Nanobody mutations against a HigA family antidote protein

The target was a HigA family addiction module antidote protein from Betaproteobacteria, the antitoxin of a toxin-antitoxin pair. The site comprised its N-terminal loop, the helical stretch that follows, and a later loop and helix, with acidic side chains lying among hydrophobic ones.

Target sequence: MNALNHPHPGLILREDVIVPLGLTVGDAVEKLGMSRTAFSRVINAKAGISPDLAIRLETAGISSARFWIALQAEYDLEKAKQHKQPKVARLMVKPALT

Starting nanobody: QVQLQESGGGLVQPGGSLRLSCAASGFPFKFYNMYWVRQAPEKGLEWVSTINAEDGSTYYKDSVKGRFTVSRDNAKNTLYLQMNSLKPEDAAQYYCAKGRLLFGGNPSSLSQMDYRGQGTQVTVSS

Predicted complex (target, then binder):
Amino acid sequence: MNALNHPHPGLILREDVIVPLGLTVGDAVEKLGMSRTAFSRVINAKAGISPDLAIRLETAGISSARFWIALQAEYDLEKAKQHKQPKVARLMVKPALT
Amino acid sequence: QVQLQESGGGLVQPGGSLRLSCAASGFPFKFYNMYWVRQAPEKGLEWVSTINAEDGSTYYKDSVKGRFTVSRDNAKNTLYLQMNSLKPEDAAQYYCAKGRLLFGGNPSSLSQMDYRGQGTQVTVSS
């Protein structure tokens, strides 16, 4: 383990965007066009950042949609690596060597 | 837990070169803007350089442009500062800092930085 600590992307959204901008949950959901419940789940790490939310964050001027999607994907991959994986056989036959 | 560890400081003659490194852990390094700042004796904290996470754009304090080069290696979670043509006024404790994800942030703003390391000393003497 590379001692990486990858916070949930929703917590990053809250602590690095929402809080520093001084937004309430009400202000944020009004501007982002989403329900309070859906937004609250994201910023409390109960749901990931969806592609739709990523697009809305870009439209709202907060980084790019690709950035938020990549951030979520890295978190999901690191989280999955913390699980024990089964034995997996190769699907590819090695290329012939001389 | 965010950790930033600077290294590579030392004593050099005027006109000499040093390469600083900053090892980062505890956050998804490649997504964050990274900064170099410095503090000389009897001076406040001074911004030196920024590297943008999204497009790799680099920004420098005017007095170091053309002499310093900031770079990063996302595979190694490491930030670098190549310092060439060092002058006595460059002598300082050098810190790397982690940025926040703030809309419209000024790349030179100290308020964008939420963590910094303990620093590495650069001394330039004749």
């Amino acid at each position: 383990m590379n001692a990486l600590n990858h916070p949930h992307p929703g917590l990053i959204l809250r602590e690095d965007v929402i809080v520093p901008l001084g937004l309430t949950v009400g202000d944020a959901v009004e501007k982002l066009g989403m329900s309070r419940t859906a937004f609250s789940r994201v910023i409390n790490a109960k749901a990931g950042i969806s592609p739709d939310l990523a697009i809305r964050l870009e439209t709202a001027g907060i980084s790019s949609a690709r950035f938020w999607i990549a951030l979520q994907a890295e978190y999901d991959l690191e989280k999955a690596k913390q699980h024990k994986q089964p034995k997996v056989a190769r699907l590819m036959v090695k290329p012939a060597l001389t | 837990q965010v950790q930033l560890q600077e290294s590579g400081g030392g004593l050099v003659q005027p006109g000499g070169s040093l390469r600083l490194s900053c090892a980062a852990s505890g956050f998804p390094f490649k997504f964050y803007n990274m900064y170099w700042v410095r503090q000389a004796p009897e001076k406040g904290l001074e911004w030196v350089s920024t590297i943008n996470a999204e497009d790799g754009s680099t920004y420098y304090k005017d007095s170091v442009k053309g002499r310093f080069t900031v770079s990063r290696d996302n595979a190694k979670n490491t930030l670098y500062l190549q310092m060439n043509s060092l002058k006595p006024e460059d002598a300082a404790q050098y810190y790397c800092a982690k940025g926040r994800l703030l809309f419209g942030g000024n790349p030179s703003s100290l308020s964008q930085m939420d963590y910094r390391g303990q620093g590495t000393q650069v001394t330039v003497s004749s």

Every structure here was predicted, and every verdict on binding was computed from those models rather than measured. Residues are numbered sequentially along each chain, without an antibody scheme. All mutations were in the nanobody, each mutant being built on the running best and compared with it. At first that was the starting design, which could not be placed confidently on the target.

1. Phenylalanine 31 to asparagine, in CDR1, was predicted to be deleterious. A small polar amide replaced an aromatic ring, but neither design had a reliable pose, so no particular contact could be blamed.

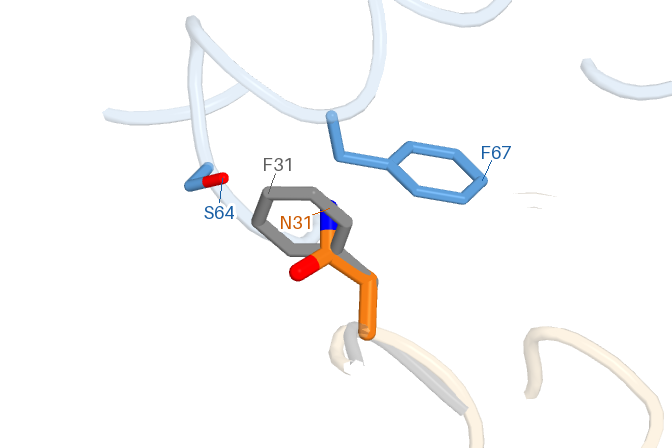
Phenylalanine 31 to asparagine near target Ser64 and Phe67, with the old binder laid onto the new pose, the old side chain gray, the new one orange and target residues blue. Each close-up shows one of several predicted models, with close polar atoms joined by dashes; a bond that most other predictions lack is treated as absent in the text.

2. Proline 28 to serine in CDR1, with leucine 102 to isoleucine, serine 109 to proline and leucine 110 to isoleucine in CDR3, scored below the start. The placement remained uncertain, leaving no contacts to explain the result.

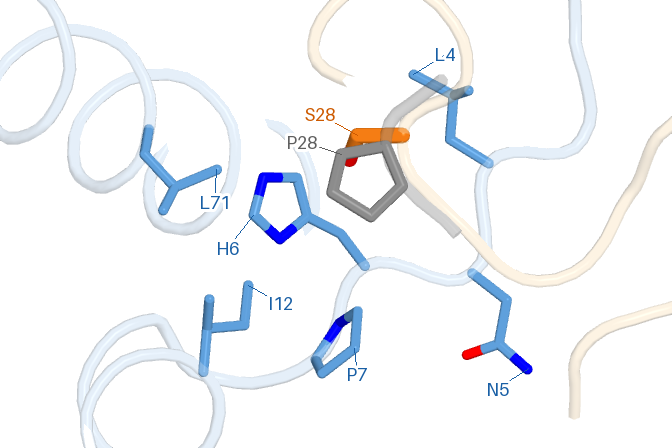
Proline 28 to serine, with target His6, Ile12 and Leu71.

3. Arginine 100 to threonine, in CDR3, came out ahead in the prediction and became the running best. The nanobody now took a well-defined pose, although its Thr100 made no consistent contact with the target. The benefit therefore probably came from removing a long, charged side chain that the interface accommodated poorly.

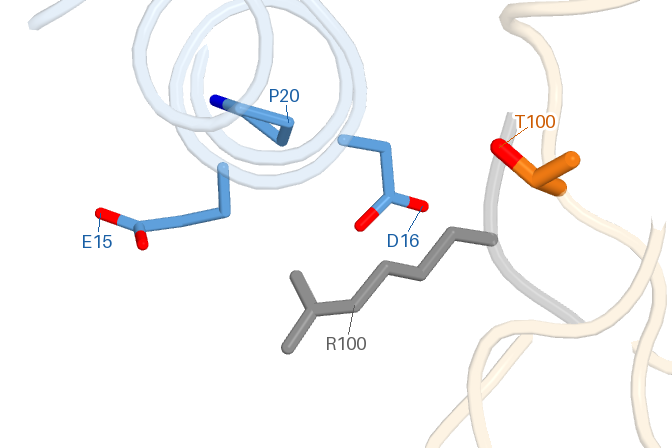
Arginine 100 to threonine, with target Glu15, Asp16 and Pro20.

4. Glycine 26 to lysine, phenylalanine 27 to arginine, phenylalanine 31 to valine and tyrosine 32 to isoleucine together gave far lower predicted affinity. In the running best, the Gly26 backbone hydrogen-bonded to target Asn5, Phe27 grazed the same loop, Phe31 lay against target Phe67, Ala70, Leu71 and Glu74, and Tyr32 hydrogen-bonded to target Asp16. The mutant had no dependable pose. Valine offers less surface than a ring and an isoleucine side chain cannot hydrogen-bond, but any of these CDR1 mutations could have contributed.

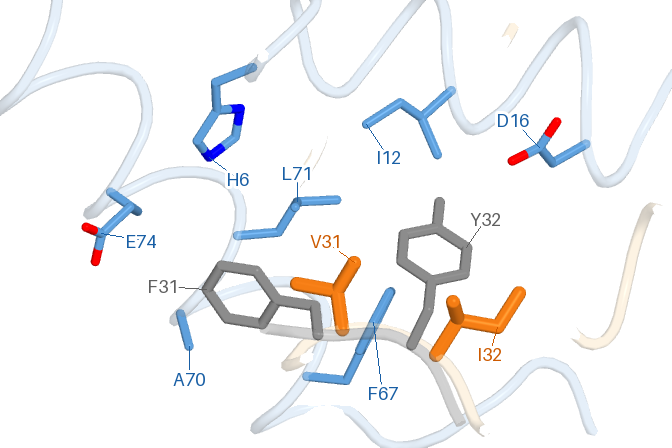
Phenylalanine 31 to valine and tyrosine 32 to isoleucine, laid onto the earlier pose near target Asp16, Phe67 and Leu71.

5. Leucine 101 to tyrosine scored far below the running best. This CDR3 leucine had nestled against target Asp16, Val17, Phe67 and Trp68, and with tyrosine the pose became uncertain. That largely hydrophobic spot apparently could not take a longer, rigid ring tipped with a hydroxyl.

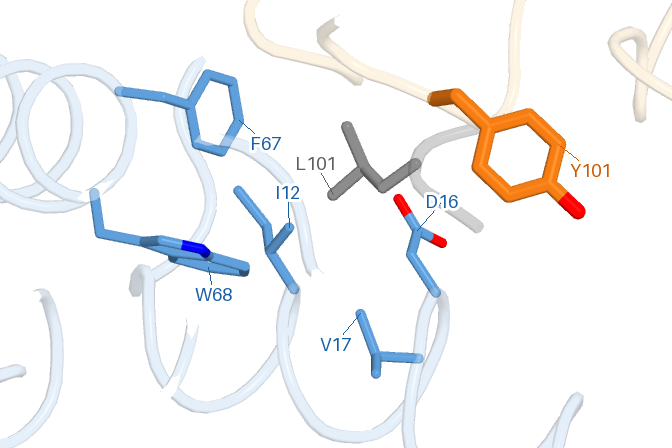
Leucine 101 to tyrosine, laid onto the earlier pose near target Val17, Phe67 and Trp68.

6. Lysine 98 to asparagine, also in CDR3, was expected to reduce affinity sharply. The lysine had formed a salt bridge with target Asp16, and the mutant could not be placed reliably. Asparagine has neither the charge nor the reach, which suggested that the ion pair helped anchor the nanobody.

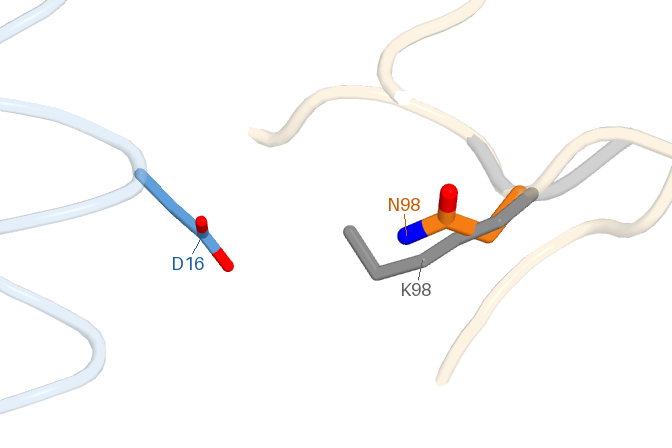
Lysine 98 to asparagine, with target Asp16.

7. With glycine 105 to proline and aspartate 114 to asparagine, both in CDR3, predicted affinity was far higher, and the pair was carried forward. Binder Asp114 had sat close to the like charge of target Asp16, whereas Asn114 hydrogen-bonded to it. Position 105 made no lasting contact in either form. Binder Tyr32 gained packing against target Asp16, and Thr100 against target Asp16 and Pro20, while Leu101 lost touch with target Val17. Trading repulsion for a hydrogen bond was the natural explanation, though the proline may also have helped by stiffening the loop.

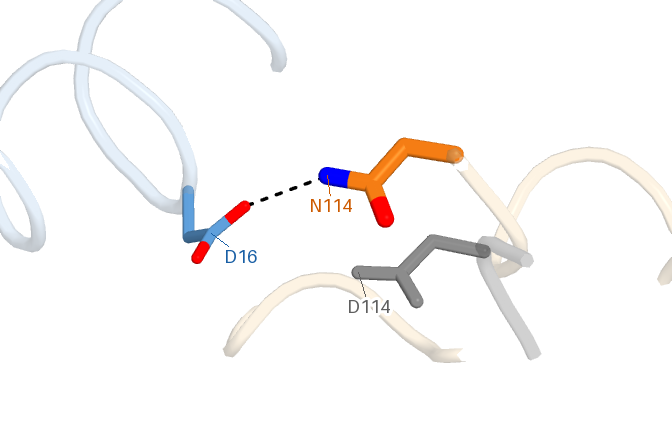
Aspartate 114 to asparagine, with target Asp16.

8. Lysine 30 to serine with threonine 100 to arginine came out far behind in the prediction. Binder Lys30 had packed against target Glu74 and formed a salt bridge with it, and the short serine did neither. Arg100 still touched target Pro20 but left Asp16. Binder Leu101 picked up target Ile12, yet its backbone hydrogen bond with target Asp16 went, as did that of Gly26 with target Asn5 and the packing of binder Tyr32. Either mutation could have been responsible.

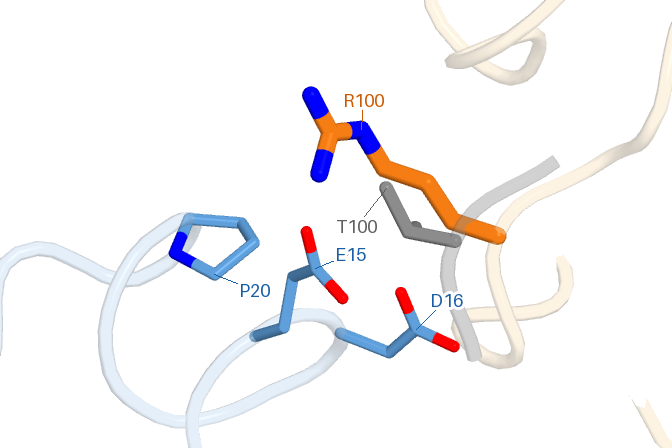
Threonine 100 to arginine, with target Glu15, Asp16 and Pro20.

9. Glycine 26 to serine with asparagine 106 to aspartate was predicted to be neutral and was not kept. Ser26 preserved the hydrogen bond to target Asn5, understandably for a bond made by the backbone, and position 106 had no steady partner before or after. A hydrogen bond from binder Tyr115 to target Glu15 disappeared at no evident net cost.

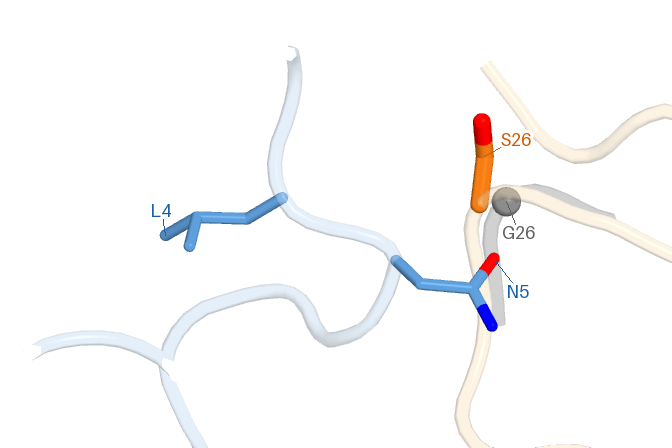
Glycine 26 to serine, with target Leu4 and Asn5.

10. Phenylalanine 103 to proline, glycine 104 to serine, serine 108 to glycine and glutamine 112 to asparagine were together expected to enhance affinity, and this mutant became the running best. None of these CDR3 positions had engaged the target consistently, and afterwards only Pro103 brushed target Gly61 and Ile62. The contacts hardly explained the gain, which may have reflected a change in the loop's preferred shape.

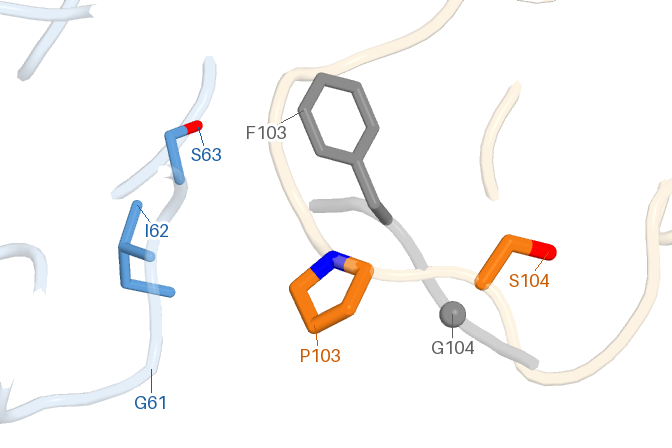
Phenylalanine 103 to proline and glycine 104 to serine, with target Gly61, Ile62 and Ser63.

11. Proline 28 to leucine, lysine 30 to arginine, phenylalanine 31 to arginine and threonine 100 to glutamate were predicted to be strongly deleterious as a set. Pro28 had rested on target His6, Ile12 and Leu71, and the other three residues had also been in the interface. No trustworthy pose remained. Plausible causes included a charge replacing the Phe31 ring on a mostly nonpolar surface and a new carboxylate beside target Asp16.

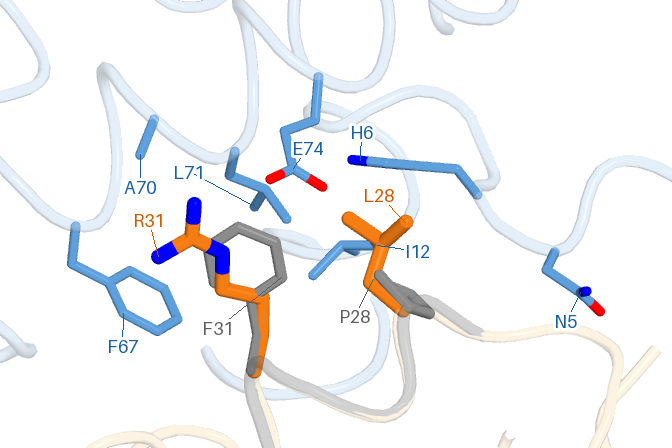
Proline 28 to leucine and phenylalanine 31 to arginine, laid onto the earlier pose near target His6, Ile12, Phe67 and Leu71.

12. Glycine 26 to serine with threonine 100 to lysine scored far below the running best. Lys100 gave up the threonine's packing on target Asp16 and Pro20, and binder Tyr32 stopped packing on that aspartate. This time Ser26 lost the backbone hydrogen bond and only skimmed target Asn5 and Pro7. Since the serine had been tolerated in mutant 9, the lysine was the likelier cause, though it was not tested alone.

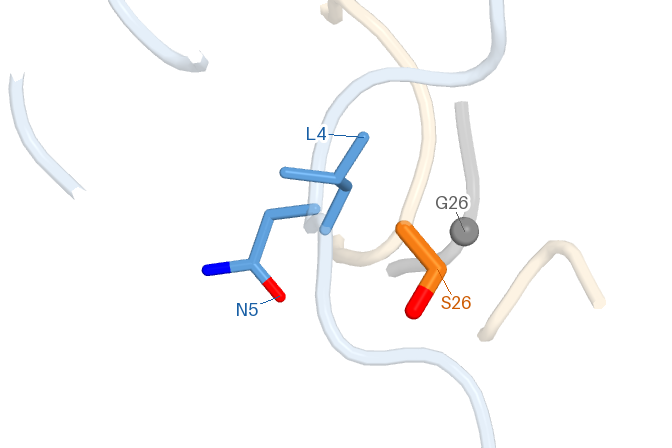
Glycine 26 to serine, with target Leu4 and Asn5.

13. For leucine 101 to valine with leucine 102 to methionine, predicted affinity was much lower. Val101 still lay against target Asp16, Phe67 and Trp68 but lost the main-chain hydrogen bond with Asp16. Leu102 had covered target Val17, Pro20 and Leu21, and methionine exchanged Pro20 for target Asp16 and Ile62. Binder Thr100 also left target Pro20, and Tyr32 lost its packing on target Asp16. Hydrophobicity alone seemed insufficient, perhaps because side-chain shape determined how the backbone seated.

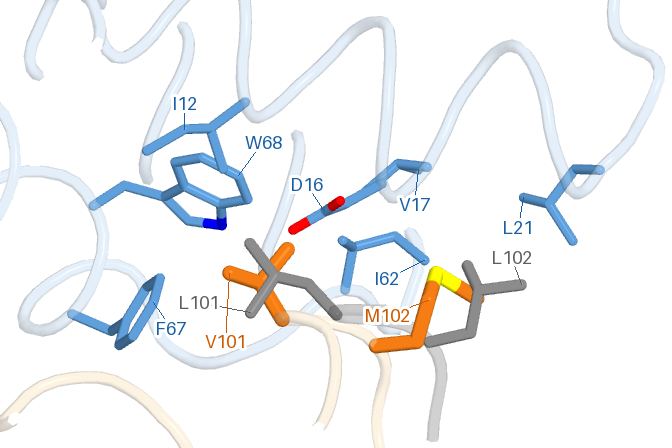
Leucine 101 to valine and leucine 102 to methionine, with target Asp16, Val17, Leu21, Ile62, Phe67 and Trp68.

14. Tyrosine 32 to asparagine came out behind in the prediction. The tyrosine had both packed against target Asp16 and hydrogen-bonded to it, while the shorter asparagine scarcely reached it. Binder Gly26 and Phe27 also lost their backbone hydrogen bonds with target Asn5, suggesting that the ring helped position the rest of CDR1.

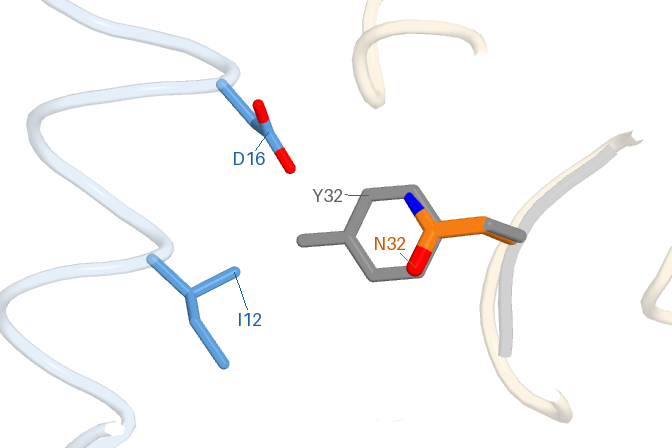
Tyrosine 32 to asparagine, with target Ile12 and Asp16.

15. Combining glycine 26 to serine, phenylalanine 27 to tyrosine, lysine 98 to asparagine and leucine 101 to tyrosine was expected to reduce affinity greatly. The first two positions had held target Asn5 through their backbones, the other two had engaged target Asp16, and the mutant had no convincing pose. Asn98 and Tyr101 had each been damaging alone, so they probably sufficed to explain the loss.

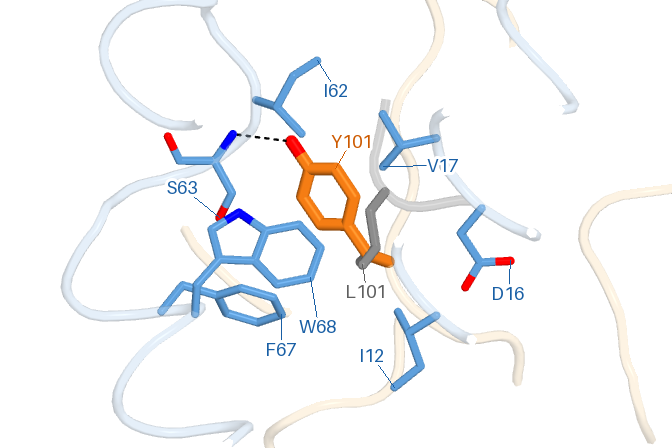
Leucine 101 to tyrosine, with target Asp16, Val17, Phe67 and Trp68.

16. Threonine 100 to tyrosine scored below the running best. The ring kept the packing on target Asp16 and Pro20, but the binder's neighboring Leu101 came away from target Trp68. The extra bulk seemed to fit only at some cost to the seating of that leucine.

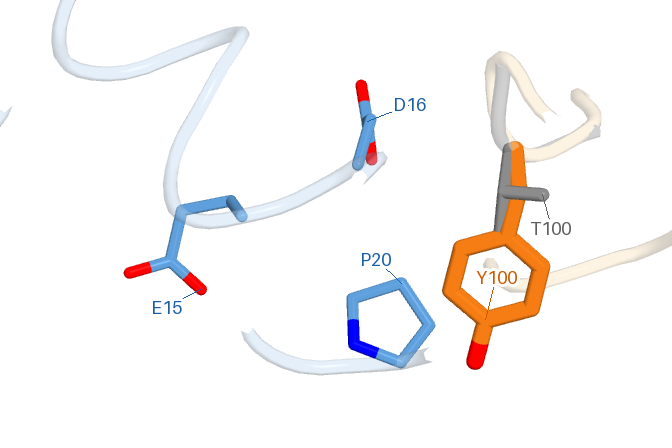
Threonine 100 to tyrosine, with target Glu15, Asp16 and Pro20.

17. Glycine 26 to tyrosine, lysine 30 to arginine, threonine 100 to glutamine and leucine 101 to tyrosine came out far behind in the prediction. The original residues had spanned the site, touching target Asn5, Glu74, Pro20 and Trp68 among others, and the placement now became unreliable. Tyr101 was again the main suspect, so little could be inferred about the other mutations.

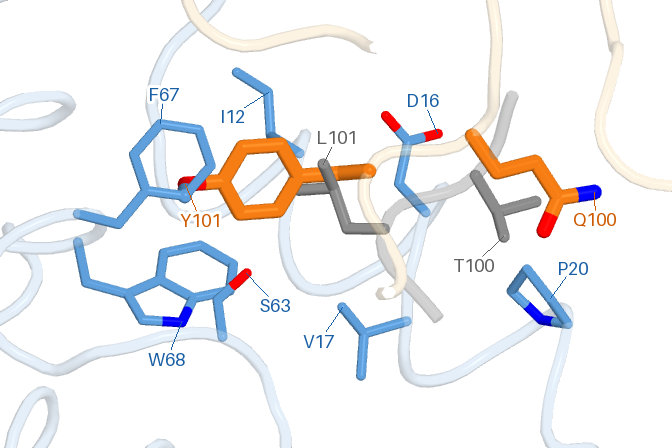
Leucine 101 to tyrosine and threonine 100 to glutamine, with target Asp16, Pro20, Phe67 and Trp68.

18. Threonine 100 to arginine, on its own, was predicted to be strongly deleterious. Unlike threonine, arginine found no stable contact, even with the acidic target Asp16 nearby. That aspartate also lost its main-chain hydrogen bond with binder Leu101 and its packing with binder Tyr32, and Leu102 lifted off target Pro20. The long side chain apparently unseated its neighbors, which could account for much of the loss in mutant 8.

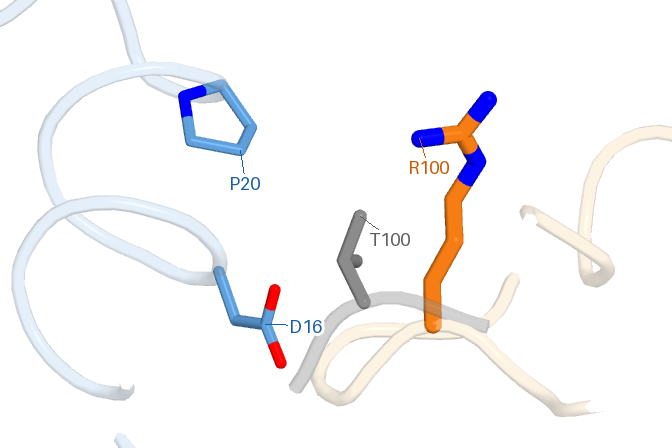
Threonine 100 to arginine, with target Asp16 and Pro20.

19. Phenylalanine 31 to tryptophan with leucine 101 to tryptophan gave far lower predicted affinity. Both original side chains had leaned on target Phe67, and the mutant could not be positioned with confidence. Two indole rings probably overcrowded that surface, although their separate effects were unknown.

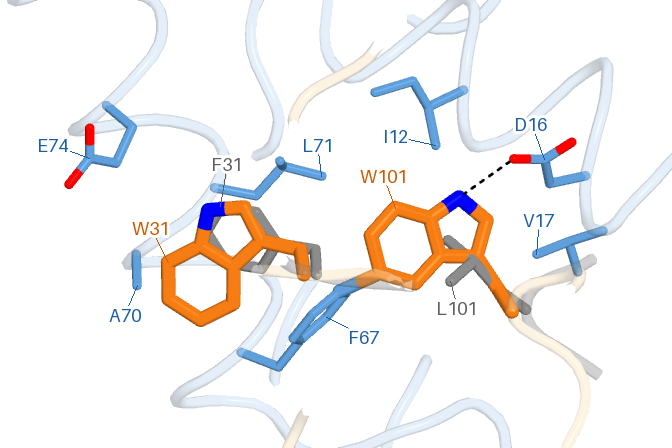
Leucine 101 to tryptophan and phenylalanine 31 to tryptophan, with target Phe67, Ala70 and Leu71.

The best design overall was mutant 10, with a confidently modelled interface and a predicted affinity far higher than that of the start. It carried Thr100 from mutant 3, Pro105 and Asn114 from mutant 7, and its own Pro103, Ser104, Gly108 and Asn112.

Final nanobody: QVQLQESGGGLVQPGGSLRLSCAASGFPFKFYNMYWVRQAPEKGLEWVSTINAEDGSTYYKDSVKGRFTVSRDNAKNTLYLQMNSLKPEDAAQYYCAKGTLLPSPNPGSLSNMNYRGQGTQVTVSS

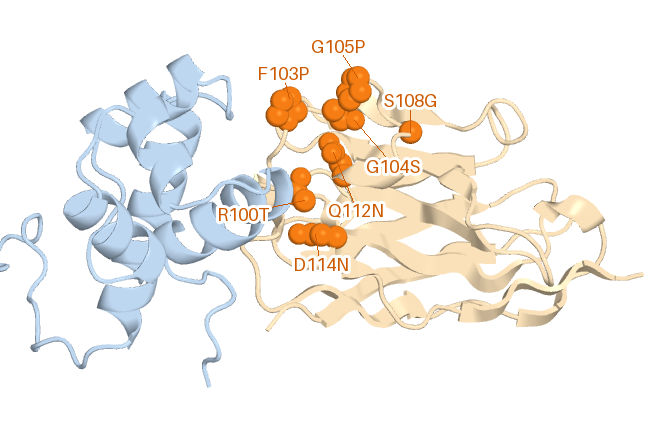
The whole final complex, with the target pale blue, the binder pale orange and side chains that differ from the start as orange spheres.

The predictions favored a binder organized around target Asp16. It received a salt bridge from binder Lys98, hydrogen bonds from Tyr32 and the neutral Asn114, and a main-chain hydrogen bond from Leu101. Nearby, the models preferred closely fitted hydrophobic side chains: leucine at 101 against target Phe67 and Trp68, leucine at 102 over target Val17, Pro20 and Leu21, phenylalanine at 31 along the target helix from Phe67 to Glu74, and proline at 28 on target His6, Ile12 and Leu71. Binder Lys30 paired with target Glu74, and the backbone at 26 and 27 held target Asn5. Single mutations supported the choices at 31, 32, 98, 100 and 101, while the rest depended on contacts and combined mutations.

At binder position 100, the small, uncharged threonine fared best, tyrosine less well and arginine much worse. The predictions also argued against an aromatic ring at 101, against shortening 31, 32 or 98 to asparagine, and probably against any negative charge next to target Asp16. They left most room for change in CDR3 positions between 103 and 112 that made little or no contact with the target.